Q: The target is nucleoside 2-deoxyribosyltransferase from Pseudomonadota.

Target sequence: MSEQQRKPVVFIAGPMTGYHNFNREEFNAEARILEDRGFTVLNPAILPDGLRHDQYLQITLAMLAQADAVFLLNGWENSVGATREFDRADELGLLFLYQDWESVSIAVLRKRNPVVEVNHA

Starting minibinder: DLEEVFFEAAKNVSPATAELIAMNYQNLLYELSVEGEIGLTEEEIEEKYRSLREKIERVIRRERQ

A: All structures and binding effects here are computed predictions, not experimental findings.

Q: Is replacing the binder's N with W at position 27 likely to strengthen binding?

A: No, it probably weakens it. N27, in the binder's second helix, hydrogen-bonds to the target's F96 backbone and lies against L97 and Y98. Tryptophan yields no reliable pose, perhaps because its bulk disrupts that bond.

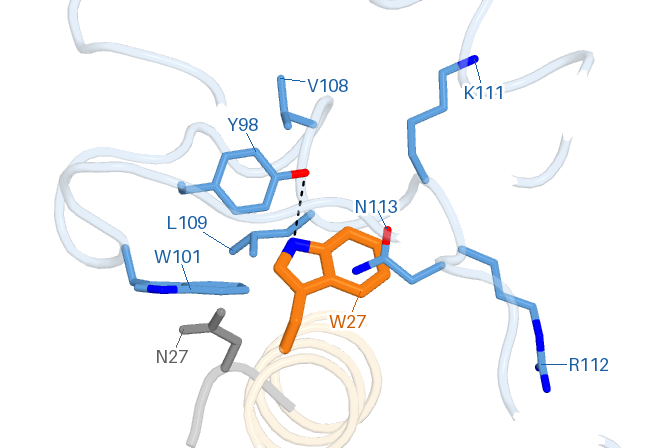
N to W at position 27 near target Y98 and W101, with the old side chain gray, the new orange and target residues blue. Only one of the repeated predictions is pictured each time, with dashes for its possible hydrogen bonds; some don't hold up in repeat predictions, and the text doesn't count them.

Q: What is predicted for S to E at position 14, L to D at 20, N to V at 27 and E to I at 37?

A: Decline. It is large, with no dependable pose. Binder positions 14 and 37 have no steady contacts, but L20 nestles against target P8, F39, L95 and L97. A charge plausibly suits that oily patch poorly, and valine lacks N27's hydrogen-bonding amide.

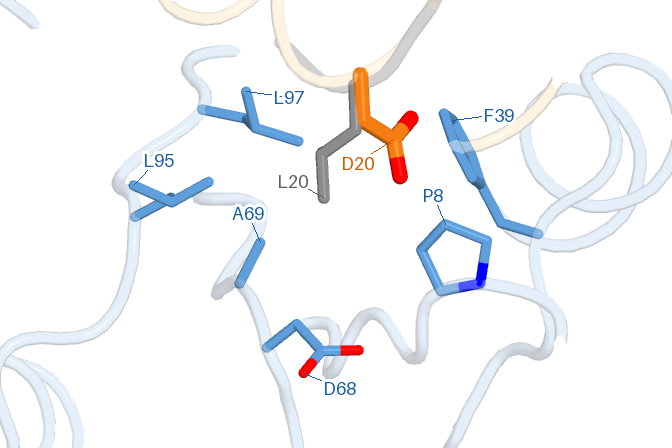
L to D at position 20, overlaid on the earlier pose, with target F39, L95 and L97.

Q: True or false: L to F at position 20, M to F at 23, E to D at 31 and S to D at 33 would outperform the running best.

A: False, they are predicted to underperform badly, leaving the placement uncertain. Binder L20 and M23 share target F39 and L97, where rigid rings may not fit, though the aspartates could also contribute.

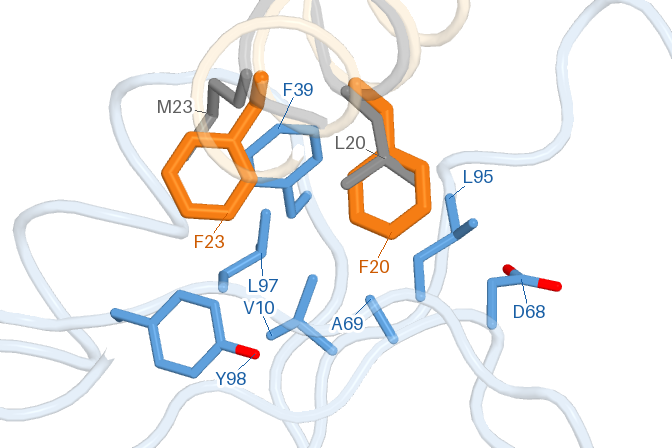
L to F at position 20 and M to F at 23, overlaid on the earlier pose, with target F39 and L97.

Q: Are T to F at position 17, L to Y at 20, N to D at 27 and E to D at 37 likely to help binding?

A: No, they probably weaken it, and no clear pose emerges. Binder T17 and L20 both approach target P8, so the new rings might crowd it, but this step cannot single out a cause.

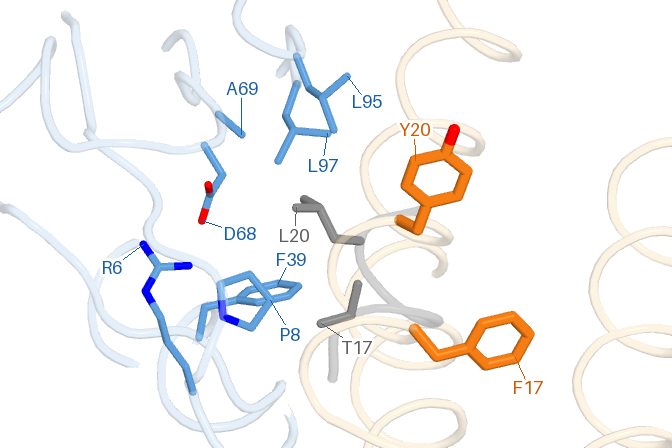
L to Y at position 20 and T to F at 17, overlaid on the earlier pose, with target P8 and F39.

Q: What verdict describes the expected effect of E to D at position 31 alone?

A: Decline. Binder E31 hydrogen-bonds to target Y98, forms a salt bridge with K111 and rests on V104 and V108. Aspartate gives no trustworthy pose; its shorter reach may strand the charge beside those valines.

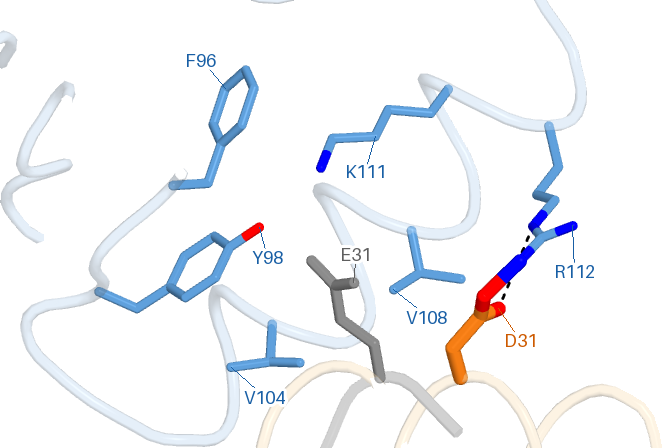
E to D at position 31, with target Y98, V104, V108 and K111.

Q: True or false: V to T at position 34 would beat the running best.

A: False, it is predicted to underperform, without a settled pose. Binder V34 touches target S105 and V108. Threonine is similar in shape but carries a hydroxyl, suggesting this spot prefers a nonpolar side chain.

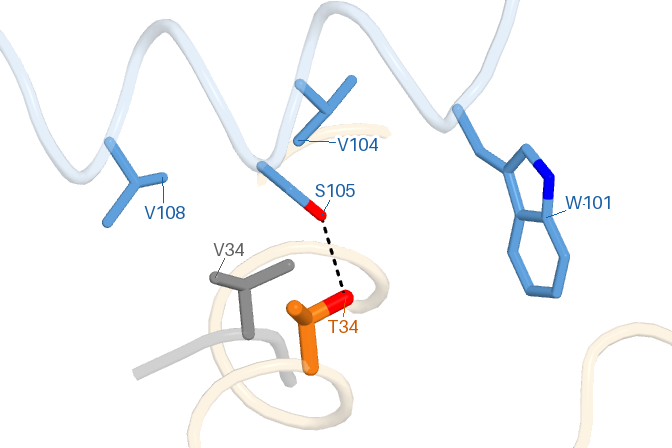
V to T at position 34, with target S105 and V108.

Q: Is E to A at position 31 likely to strengthen binding?

A: Yes, the predicted gain is large, making this the running best. Alanine gives up the bonds to target Y98 and K111 and only grazes V104 and V108. The binder shifts: its N24 now hydrogen-bonds to the target's F96 backbone, its A16 reaches target F39, and its L20 trades target P8 for A69. Since aspartate fares worse here, shedding the charge may be what allows a better seating.

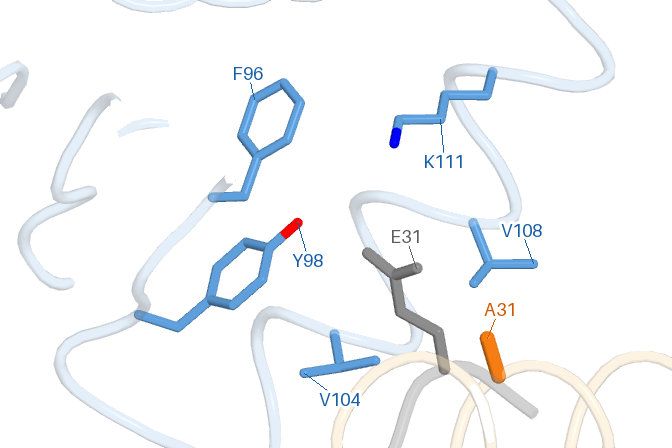
E to A at position 31, with target Y98, V104, V108 and K111.

Q: With A31 carried forward, what is the forecast for T to F at position 17?

A: Decline. Binder T17 merely brushes target P8, while phenylalanine lies against both R6 and P8, and the binder's third helix gains contacts too. These gains do not explain the result.

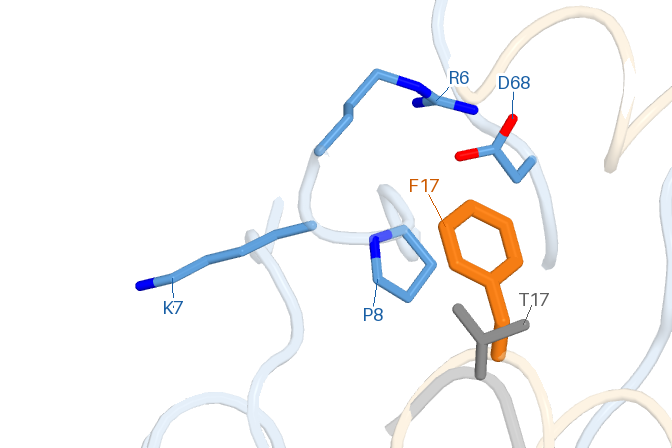
T to F at position 17, with target R6 and P8.

Q: True or false: Q to E at position 26, Y to M at 30, E to K at 44 and L to I at 52 would outperform the running best.

A: False, they are expected to fall far short, with no convincing pose. Binder Y30 rests on target W101 and V104, whereas the other positions make little or no contact, so the lost ring is a plausible cause.

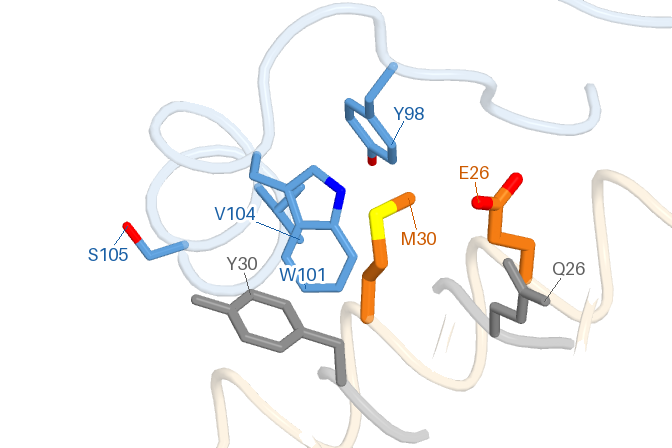
Y to M at position 30 and Q to E at 26, with target W101 and V104.

Q: Is Y to K at position 30 alone likely to tighten binding?

A: No, it probably weakens it greatly, and the pose becomes uncertain. A flexible, charged lysine seems a poor substitute for a broad ring against target W101 and V104.

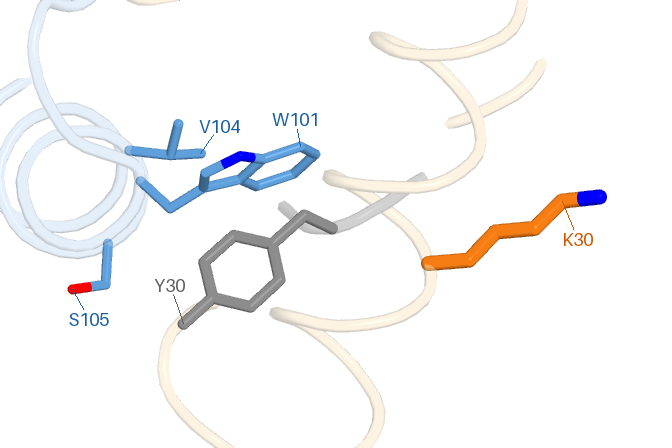
Y to K at position 30, overlaid on the earlier pose, with target W101 and V104.

Q: What is predicted for G to S at position 39?

A: Decline. It is steep, with no reliable pose. Binder G39 sits in a loop without steady target contact, so contacts offer no explanation. The loop may need a backbone bend that favors glycine.

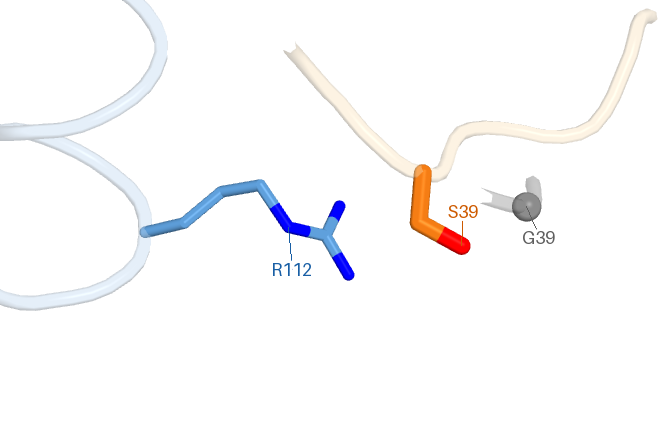
G to S at position 39, overlaid on the earlier pose, with target R112.

Q: True or false: E to F at position 19 would beat the running best.

A: False, it is predicted to do far worse, and cannot be placed confidently. Binder E19 forms a salt bridge with target R37, and losing that charge pairing may be the cost.

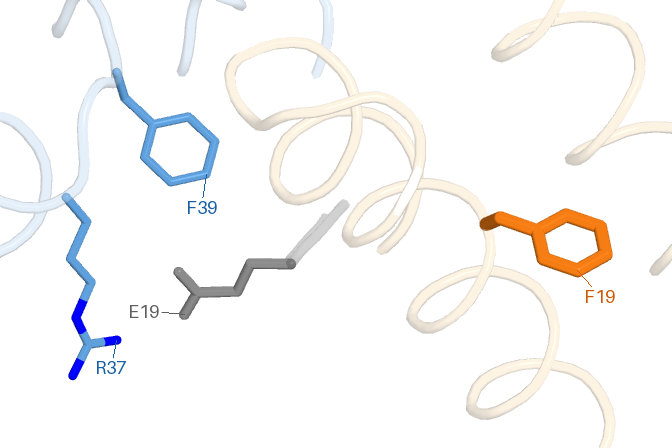
E to F at position 19, overlaid on the earlier pose, with target R37 and F39.

Q: Is R to Q at position 64 likely to strengthen binding?

A: No, probably neutral, so the running best stays. Neither side chain holds a steady target contact from this spot in the binder's third helix.

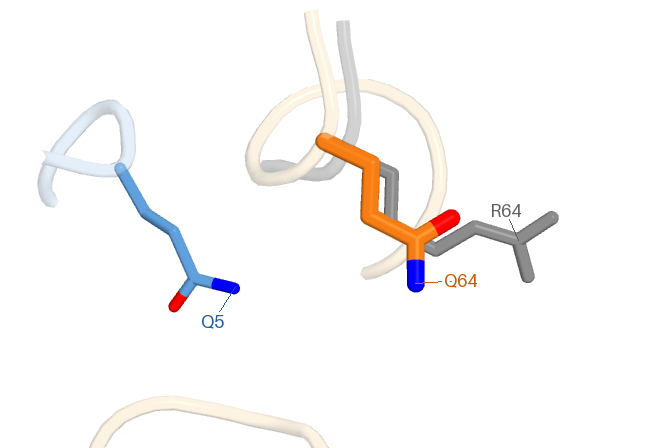
R to Q at position 64, with target Q5.

Q: What word fits the prediction for E to Q at position 19, L to D at 20, N to K at 24 and K to R at 55?

A: Decline. The drop is large and the pose unresolved. This step removes the charge paired with target R37, puts an acid at the oily patch and replaces an amide bonded to the target's F96 backbone. Any of these could matter.

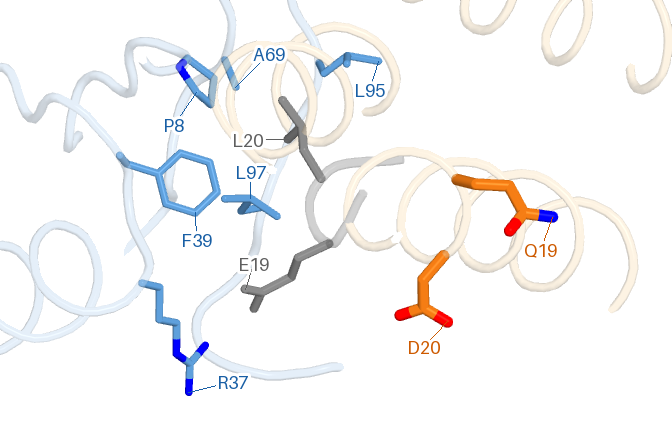
E to Q at position 19 and L to D at 20, overlaid on the earlier pose, with target R37, F39 and L95.

Q: True or false: T to Y at position 17, N to F at 24, V to N at 34 and Q to L at 65 would outperform the running best.

A: False, they are modelled as far worse, with no dependable pose. Phenylalanine's side chain cannot hydrogen-bond to target F96, and the replacements at 17 and 34 resemble earlier setbacks, so the cause may be shared.

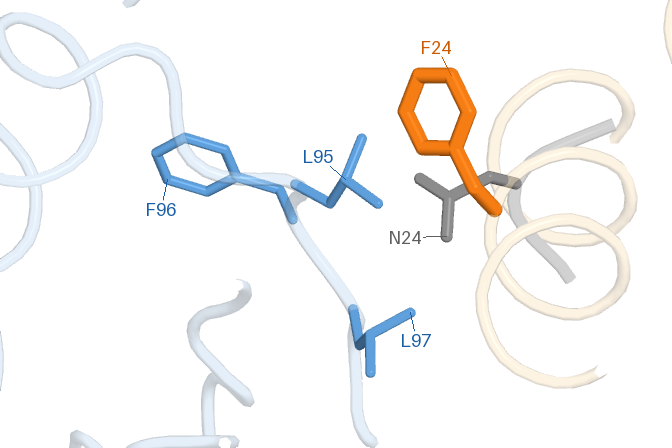
N to F at position 24, with target L95, F96 and L97.

Q: Are N to Q at position 24, E to Y at 35, R to K at 62 and Q to K at 65 likely to strengthen binding?

A: Yes, likely, and all join the running best. Binder Q24 keeps the contact with target L95 and the bond to F96's backbone. Binder Y35 stays on target V108 but loses the salt bridge to R112. Binder K62 still pairs with target D68 and now leans on R6 despite their like charges, while binder K65 grazes target E3. Elsewhere, binder I38 reaches target L109. No single replacement can take the credit.

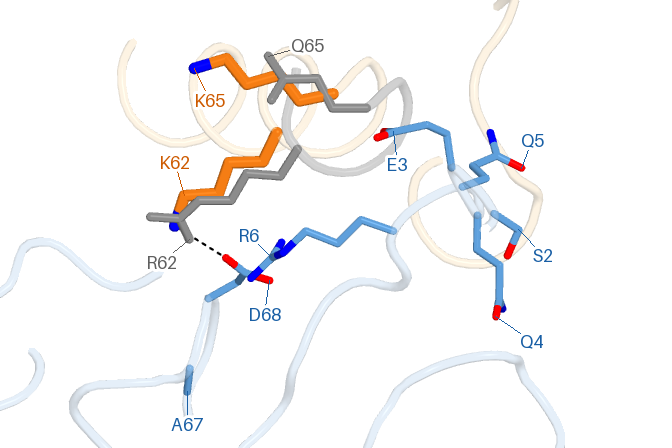
R to K at position 62 and Q to K at 65, with target E3, R6 and D68.

Q: What is expected of E to K at position 19, Y to H at 35, L to V at 52 and E to Y at 63?

A: Decline. It is a large one. Binder K19 still touches target R37, but a like charge replaces the salt bridge, and binder H35 and V34 lose target V108. Binder Y63 leaves target Q5 for R6, K7, P8 and a hydrogen bond to D68, which apparently fails to compensate.

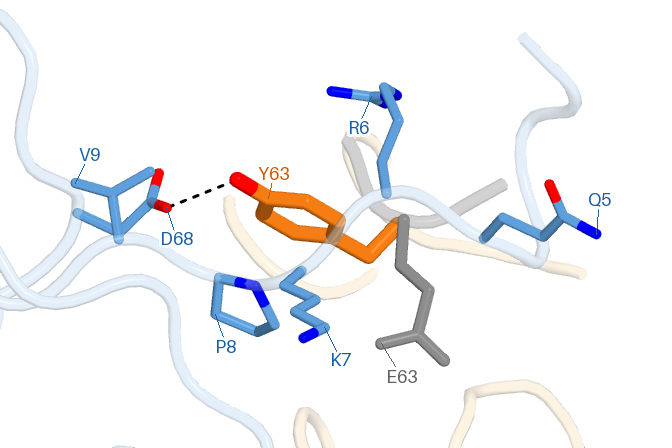
E to Y at position 63, with target Q5, R6, P8 and D68.

Q: Which design is best overall?

A: The one combining E to A at position 31, N to Q at 24, E to Y at 35, R to K at 62 and Q to K at 65. It is predicted to bind far better than the start, with a confidently modelled interface.

Final sequence: DLEEVFFEAAKNVSPATAELIAMQYQNLLYALSVYGEIGLTEEEIEEKYRSLREKIERVIRKERK

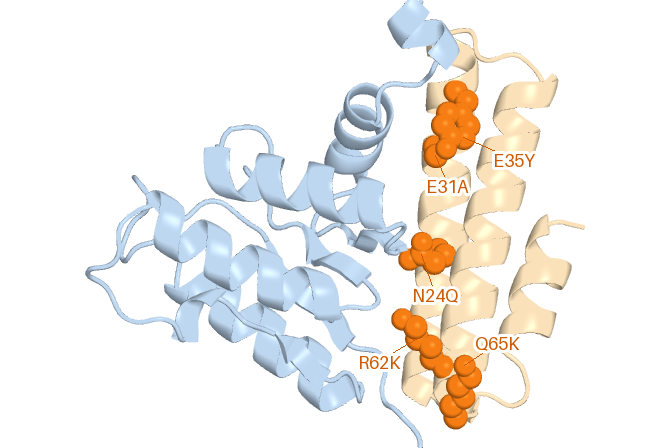
The final complex, target pale blue and binder pale orange, with changed side chains as orange spheres.

Q: What does this target want from a binder?

A: The predictions favor a second helix with nonpolar A16, L20 and M23 covering the target's P8, F39, L95 and L97 patch, and amides at 24 and 27 bonding to the target's F96 backbone. They favor an acid at 19 for target R37, an aromatic ring at 30 for W101 and V104, and a small, uncharged residue at 31. Binder V34, Y35 and I38 extend the packing to target V108 and L109. In the binder's third helix, K55 and I56 cover target L95, a positive charge at 62 pairs with target D68, and E63 hydrogen-bonds to target Q5.

They disfavor large rings at binder positions 17, 19 and 27, lysine at 30, acids at 31, polarity at 34 and serine for the loop glycine at 39. Charges or rings at 20 also look unfavorable, though only combined replacements suggest it.